# Substitutions in a minibinder against a Lacticaseibacillus HK97 gp10 family phage protein

The binder covered an exposed strand edge and the neighbouring, largely nonpolar helical surface of its target, an HK97 gp10 family phage protein from Lacticaseibacillus. All structures and binding effects described here came from computation, not measurement.

Target sequence: MAIEIDLSDILDSYSKEVADKVKEIQDDVADEAVSTLQSTSPKKAGKYAKGWAKQRDGNTVRVYNKTHAGLTHLLENGHAKKDGGRTQAQPHIGPAAAAAAKSFESKIRQELG

Starting binder, 83 residues: SKKKVRFLGTLLFDHGDHPAAIAFFRVDDGLKMLALDQFGNEAKAKVKNLSEDTDEEEEVEVDFFLKNFKDKLLNSIEKVANQ

In silico complex, binder last:
Amino acid sequence: MAIEIDLSDILDSYSKEVADKVKEIQDDVADEAVSTLQSTSPKKAGKYAKGWAKQRDGNTVRVYNKTHAGLTHLLENGHAKKDGGRTQAQPHIGPAAAAAAKSFESKIRQELG
Amino acid sequence: SKKKVRFLGTLLFDHGDHPAAIAFFRVDDGLKMLALDQFGNEAKAKVKNLSEDTDEEEEVEVDFFLKNFKDKLLNSIEKVANQ
């Protein structure tokens, strides 16, 4: 089995129009996700909530924390302490991704349905 | 026979070991969305068929033994393409 993960050159104008619309929706949904993460991120971690950003790399739009990337995993899942025990998980990325999936689906159905 | 996958786009929430992604792709005549979210103890991928007006989701098991998230994502898409 071989999978190509790339926008292929498509001779059909409808296929190109769909690909361009998907990119627009990706950007819009990523903006929503950044805003959501800024609102829902743990506030006790200093400026962490303000560090969310998006970056496009071809067909992928990456949502990431540009100032405190090392904290994301630890805050989302909790982590083991040196003296025993664990910190409490503070989910914010999972919920934002779930909301983004719903927004993406809704926008796709509206624009391509 | 092998199915053709055309990748249209991904939203990637990159935060280390357990990222989440929403991939949008076409498999032959079907438009599909796959959500991969590995937060917690189990990794599951959820797939929706956007070519049908339905809220139904299918679950696709994620291969825990693949080391990186990109390989997990690609493997999950491949499983959907072979259904």
């Amino acid at each position: 089995m071989a999978i190509e993960i790339d926008l292929s050159d498509i001779l059909d104008s409808y296929s190109k129009e769909v690909a361009d619309k998907v990119k627009e929706i990706q950007d819009d949904v990523a903006d929503e996700a950044v805003s959501t993460l800024q609102s829902t991120s743990p506030k006790k971690a200093g400026k962490y909530a303000k560090g969310w950003a998006k970056q496009r790399d071809g067909n992928t739009v990456r949502v990431y924390n540009k100032t405190h990337a090392g904290l994301t995993h630890l805050l989302e899942n909790g982590h083991a302490k040196k003296d025993g025990g664990r910190t409490q998980a503070q989910p914010h990325i999972g919920p934002a991704a779930a909301a983004a999936a719903k927004s993406f689906e809704s926008k796709i159905r509206q624009e391509l349905g | 026979s092998k199915k053709k996958v055309r990748f249209l786009g991904t939203l990637l929430f990159d935060h280390g070991d357990h990222p989440a992604a929403i991939a949008f792709f076409r498999v032959d005549d079907g438009l599909k969305m796959l959500a991969l979210d590995q937060f917690g103890n189990e990794a599951k991928a959820k797939v929706k068929n956007l070519s049908e007006d339905t809220d139904e989701e299918e679950e696709v098991e994620v291969d825990f033994f693949l080391k990186n998230f990109k390989d997990k994502l690609l493997n999950s898409i491949e499983k959907v393409a072979n259904q």

The binder's first strand paired with the target's edge through backbone hydrogen bonds from Thr10, Leu12 and the adjoining Asp14. Binder Leu11, Phe13, Ile22 and Phe24 faced the target's helices. This design served as the current lead when the trials began.

## Trial 1: K3R/V5G

The predicted verdict on K3R/V5G was greatly reduced binding. Neither first-strand residue had held a steady target contact, and the variant could not be placed reliably, so contacts did not explain the loss. Glycine may have destabilized the strand.

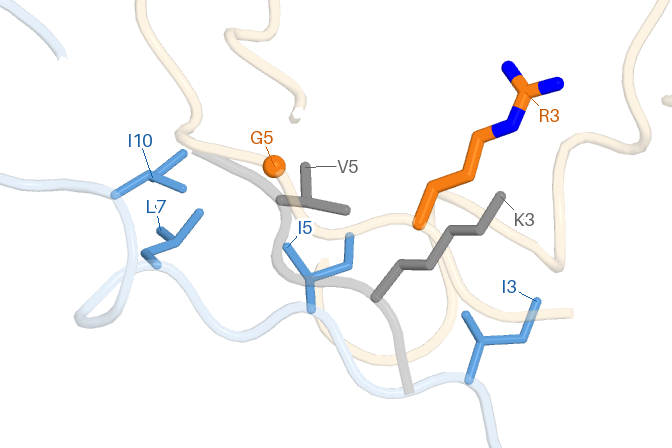
V5G and K3R near target Ile3, Ile5 and Leu7, with old side chains gray, new ones orange and target residues blue. In every panel, a dashed line is a polar contact in that particular model; some don't hold up in repeat predictions, and the text doesn't count them.

## Trial 2: R6H/K48G

Against the current lead, R6H/K48G lost heavily on predicted affinity. Binder Arg6 had lacked a steady partner, but Lys48, on the fourth strand, had formed a salt bridge with target Glu105. Glycine cannot supply that charge, a possible cause, although the variant's pose was uncertain.

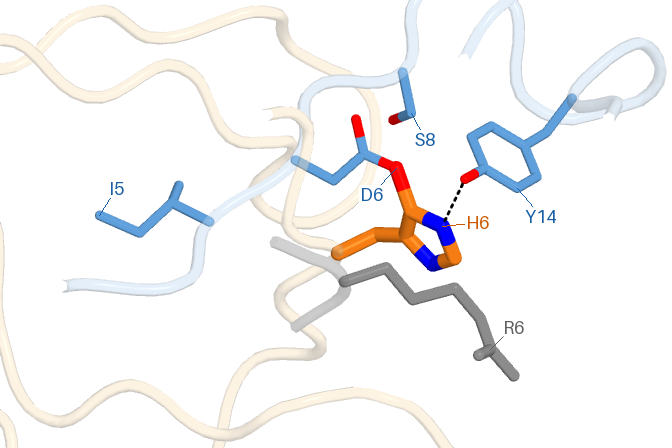
R6H near target Ile5, Asp6 and Ser8.

## Trial 3: T10I/H15F

Modelling placed T10I/H15F below the current lead. Binder Thr10 had hydrogen-bonded through its backbone to target Gln26, Asn59 and Val61, while loop residue His15 had rested against target Thr72 and Ile93. No dependable pose emerged to show which substitution mattered.

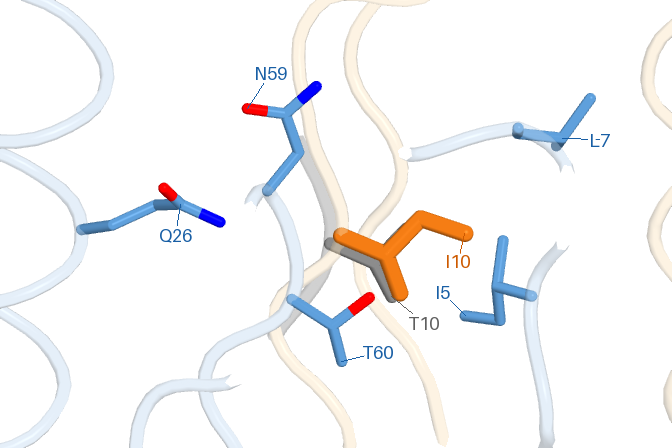
T10I near target Gln26, Asn59 and Thr60.

## Trial 4: L8K/H18M

As modelled, L8K/H18M appeared to impair binding severely. Binder Leu8, on the first strand, had touched target Val22, whereas loop residue His18 had no regular contact. The variant's placement was unresolved, but lysine plausibly suited that nonpolar spot poorly.

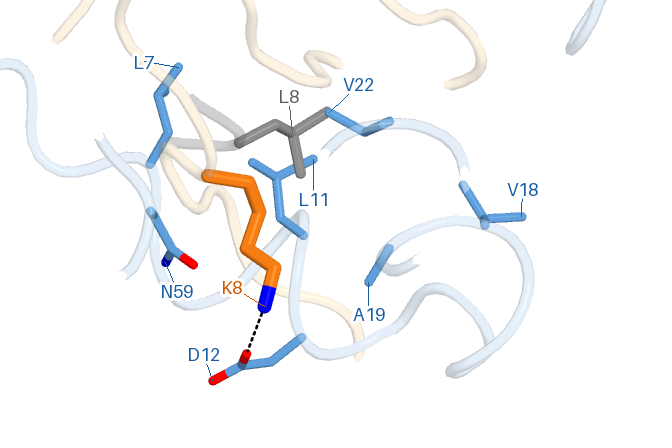
L8K near target Val18, Ala19 and Val22.

## Trial 5: T10Y/E52D

The binder bearing T10Y/E52D was predicted to engage the target far less tightly than the current lead. Its pose was unreliable. Tyrosine may have crowded the paired strands near target Thr60, or aspartate may have altered the binder loop where Glu52 had made a backbone hydrogen bond to target Arg109.

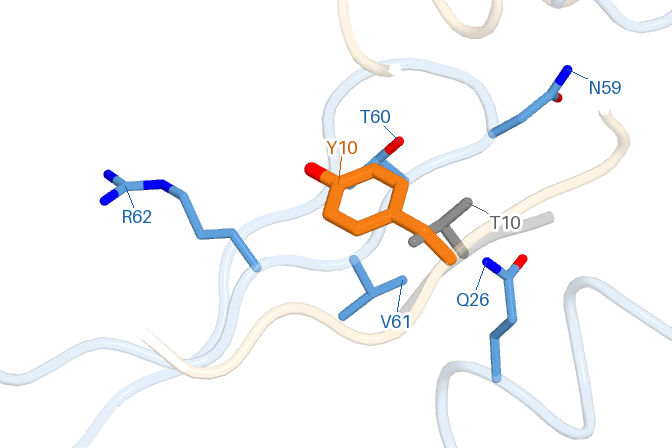
T10Y laid onto the earlier design's pose, near target Gln26, Thr60 and Arg62.

## Trial 6: L8F/I22A

With L8F/I22A, the binder likely ranked far below the current lead. Binder Ile22, on the second strand, had covered target Ala100 and Ala101. Alanine may have left a gap there, and phenylalanine may have fitted poorly beside target Val22, but no trustworthy pose supported either reading.

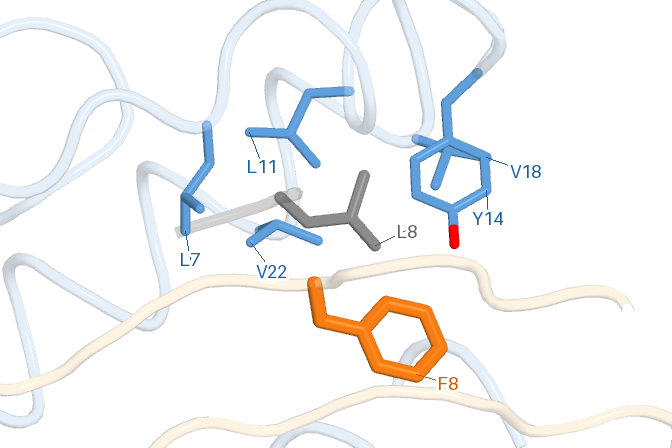
L8F near target Tyr14, Val18 and Val22.

## Trial 7: L8S/N82S

The computed verdict on L8S/N82S was reduced binding. Serine would offer target Val22 less nonpolar surface than binder Leu8 had, though the variant's geometry remained uncertain. Asn82, in the binder's helix, had made no lasting target contact.

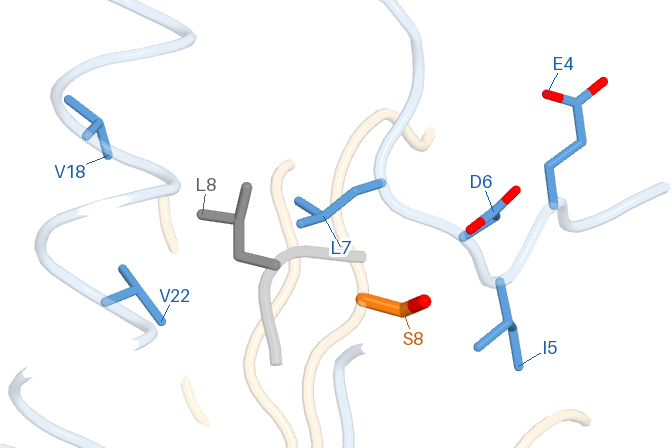
L8S laid onto the earlier design's pose, near target Leu7, Val18 and Val22.

## Trial 8: F7T/F24L

Against the current lead, F7T/F24L won on predicted affinity by a wide margin. On the binder's first strand, Phe7 had lain against target Ile5, whereas Thr7 only grazed target Asn59. On the second, Leu24 kept phenylalanine's contacts with target Val22 and Phe104 and added Ile108.

Binder Ile22 and Met33 also reached target Phe104, although binder Phe13 lost target Ala96. The smaller, more flexible leucine may have let the sheet settle against the helix, but neither substitution was tested alone. Both were carried forward.

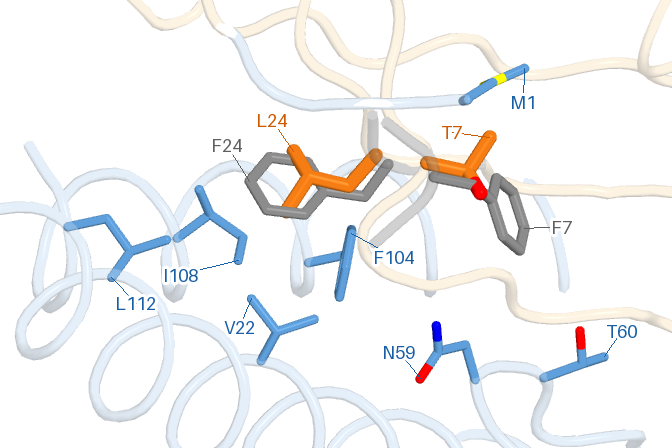
F24L and F7T near target Val22, Asn59, Phe104 and Ile108.

## Trial 9: A20L/I22R

Prediction put A20L/I22R far below the current lead. Binder Ala20 had just brushed target Ala97, while Ile22 had sat against target Ala100, Ala101 and Phe104. The variant had no reliable placement, but burying arginine's charge in that nonpolar patch would probably be costly.

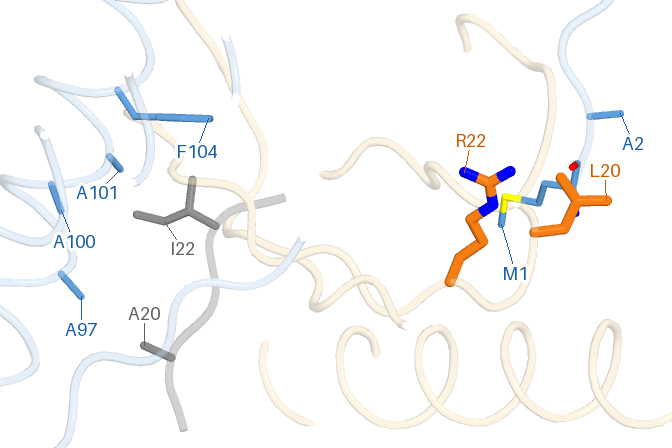
I22R and A20L laid onto the earlier design's pose, near target Ala97, Ala100, Ala101 and Phe104.

## Trial 10: T10G/D14E

In the model, T10G/D14E appeared to leave binding about unchanged. Binder Gly10 lost contact with target Thr60 but kept the backbone hydrogen bonds. Binder Glu14 preserved aspartate's salt bridge to target Arg62 and its backbone pairing with Val63. Backbone and charge thus seemed more important than these exact side chains. Neither substitution was kept.

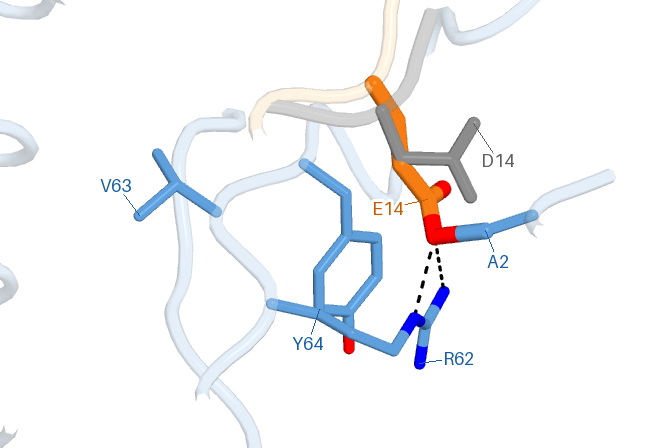
D14E near target Arg62, Val63 and Tyr64.

## Trial 11: A20I/A35I

The binder bearing A20I/A35I was expected to engage the target more tightly than the current lead. The alanines, on its second and third strands, had scarcely reached the target. Ile20 now nestled against target Ala97 and Ile35 against target Ala101, probably filling space left by those small helix residues.

Among other shifts, binder Phe13 regained target Ala96 and binder Phe39 lost target Ile93. Both substitutions joined F7T/F24L in the current lead.

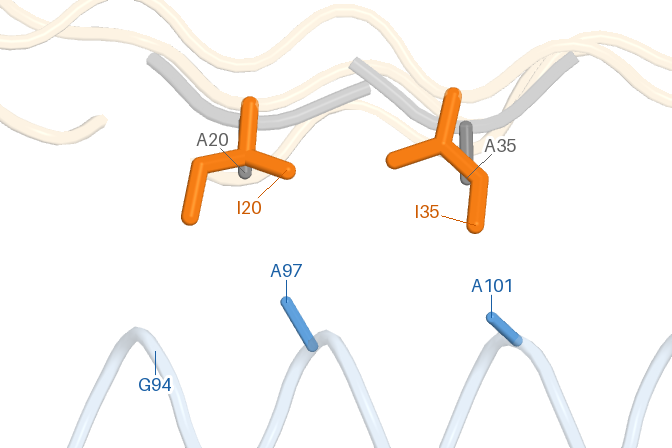
A20I and A35I near target Gly94, Ala97 and Ala101.

## Trial 12: F13K/T54K

With F13K/T54K, the binder likely fell far below the current lead. Binder Phe13 had occupied a pocket lined by target Ala33, Val63, Ile93, Ala96, Ala97 and Ala100, presumably a poor home for a charge. Binder loop residue Thr54 had made a backbone hydrogen bond to target Arg109. The new contacts could not be established.

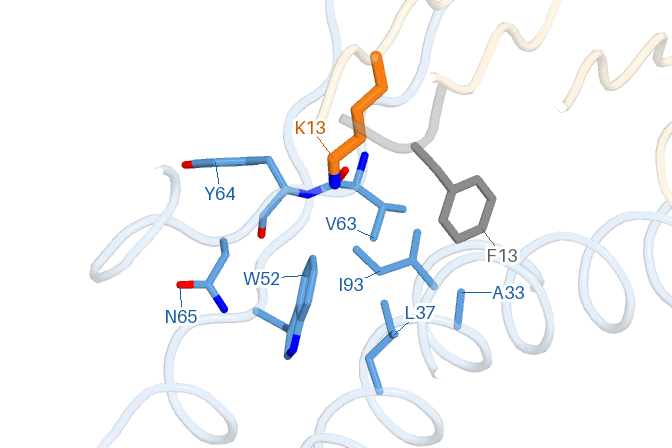
F13K laid onto the earlier design's pose, near target Ala33, Val63 and Ile93.

## Trial 13: D14Q/I22Y

For D14Q/I22Y, the predicted verdict was weaker binding. Binder Gln14 kept the backbone pairing but lost the salt bridge to target Arg62. Binder Tyr22 hydrogen-bonded to the backbone of target Ala97 while giving up Ala100 and Phe104. The new bond apparently did not offset the lost charge pairing and nonpolar fit.

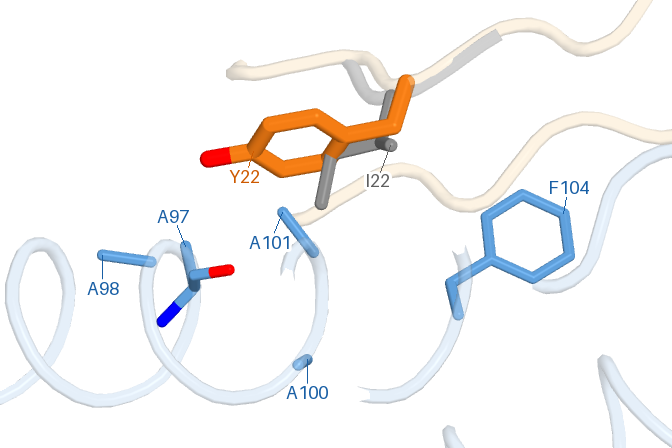
I22Y near target Ala97, Ala100, Ala101 and Phe104.

## Trial 14: F13R/A81Y

Against the current lead, F13R/A81Y lost badly on computed affinity. Ala81, in the binder's helix, had no steady partner, so the likelier cause was arginine replacing binder Phe13 in its hydrophobic pocket. The pose was too uncertain to confirm this.

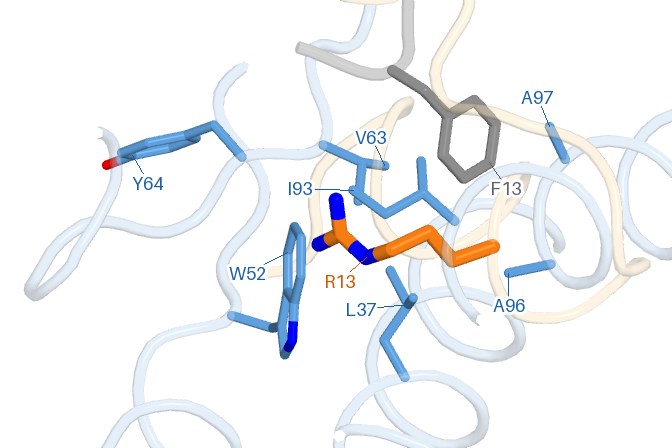
F13R laid onto the earlier design's pose, near target Val63, Ile93 and Ala96.

## Trial 15: V5E/F13V

Modelling ranked V5E/F13V far below the current lead. Binder Val13 reached only target Ala97, suggesting that the pocket needed bulk as well as hydrophobicity. Binder Glu5 also lost valine's faint contacts with target Ile3 and Glu4, and binder Leu11 lost target Gln26 and Phe104.

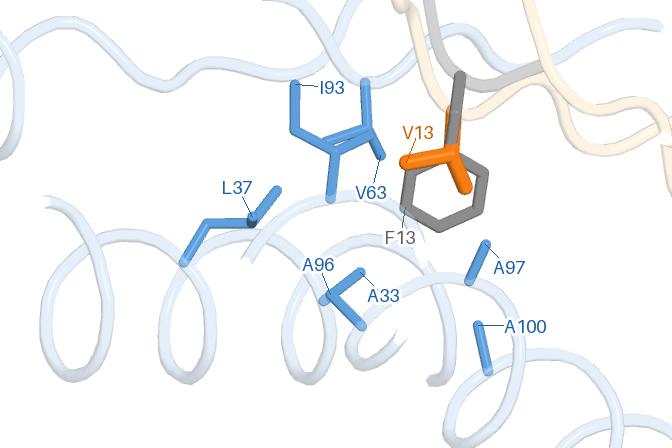
F13V near target Ala33, Val63, Ile93 and Ala97.

## Trial 16: V5F/M33W

V5F/M33W appeared to impair modelled binding. On the binder's third strand, Trp33 kept methionine's contact with target Glu105 but traded Phe104 for Ala101. Binder Ile35 lost that same alanine, perhaps displaced by the large ring. Binder Phe5 found no steady partner, although Arg6 gained a salt bridge to target Asp12.

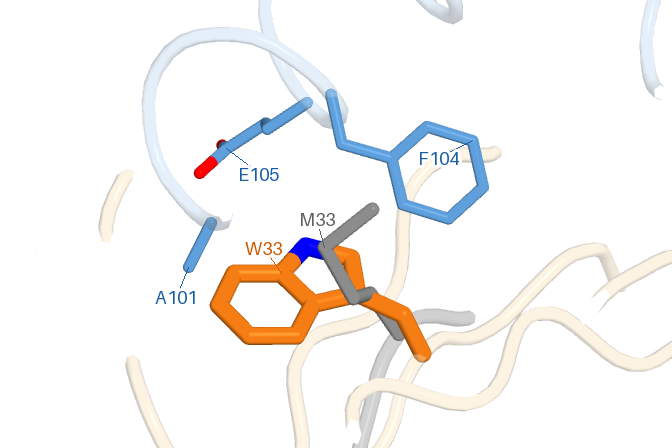
M33W near target Ala101, Phe104 and Glu105.

## Trial 17: D55N/N82V

The binder bearing D55N/N82V was predicted to hold the target less tightly than the current lead. Replacing binder loop residue Asp55 removed a like charge near target Glu105, which might have been expected to help. Neither new residue touched the target consistently, leaving the decline unexplained.

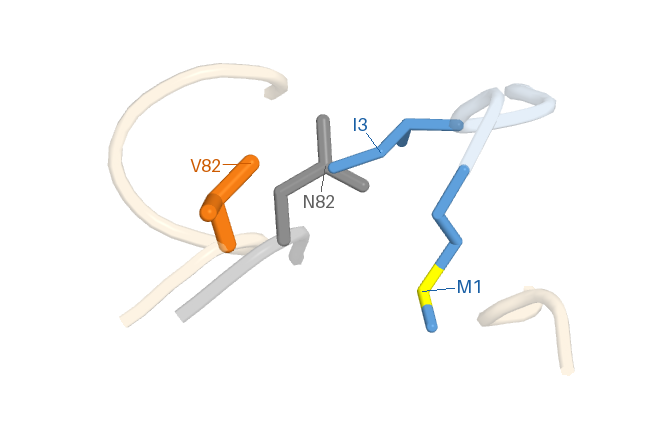
N82V near target Met1 and Ile3.

## Trial 18: V5K/N82L

With V5K/N82L, the binder likely ranked far beneath the current lead. Binder Lys5 lost valine's light touch on target Ile3 and Glu4, binder Leu82 made no steady contact, and binder Phe13 lost target Ala96. These small changes did not account for so large a drop.

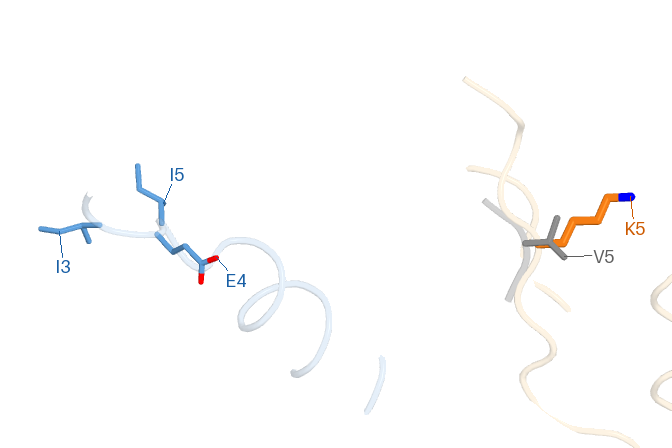
V5K near target Ile3, Glu4 and Ile5.

## Trial 19: L11F/H15L

The predicted verdict on L11F/H15L was essentially unchanged binding. Binder Phe11 kept leucine's helix contacts but lost target Val61. Binder Leu15 added target His73 and Glu76 to histidine's partners, while binder Phe13 lost target Ile93 and Ala96. Gains and losses may have cancelled, and the pair was not kept.

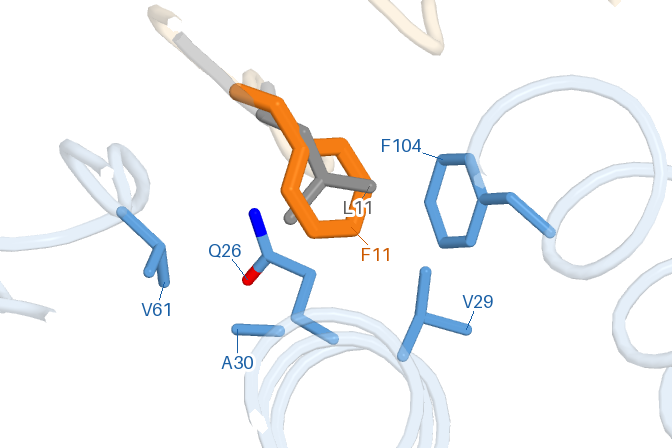
L11F near target Gln26, Val29, Ala30, Val61 and Phe104.

## F7T/A20I/F24L/A35I and the target's preferences

The best design overall came from trial 11 and carried F7T/A20I/F24L/A35I. Its predicted binding was far better than the start's, and its interface was modelled with confidence.

Final binder: SKKKVRTLGTLLFDHGDHPIAIALFRVDDGLKMLILDQFGNEAKAKVKNLSEDTDEEEEVEVDFFLKNFKDKLLNSIEKVANQ

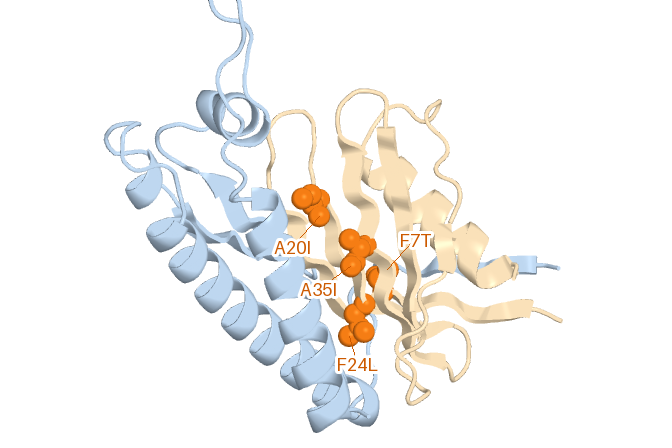
The whole final complex, with the target pale blue, the binder pale orange and side chains that differ from the start as orange spheres.

The predictions favored a binder strand paired with target Asn59, Val61 and Val63, with an acidic residue at binder position 14 facing target Arg62. They also favored phenylalanine in the pocket at binder position 13, and aliphatic side chains along the target helix from Ala97 to Ile108: isoleucine at binder positions 20, 22 and 35, and leucine at 24, which arrived with Thr7. Binder positions 10, 11 and 15 tolerated glycine, phenylalanine and leucine, respectively.

The predictions disfavored charged or smaller residues at binder positions 13 and 22, and bulkier ones at 10, 22 and 33. Every variant that replaced binder Val5, Leu8 or Asn82 also ranked lower. Because all substitutions came in pairs, each single-position preference remained an inference.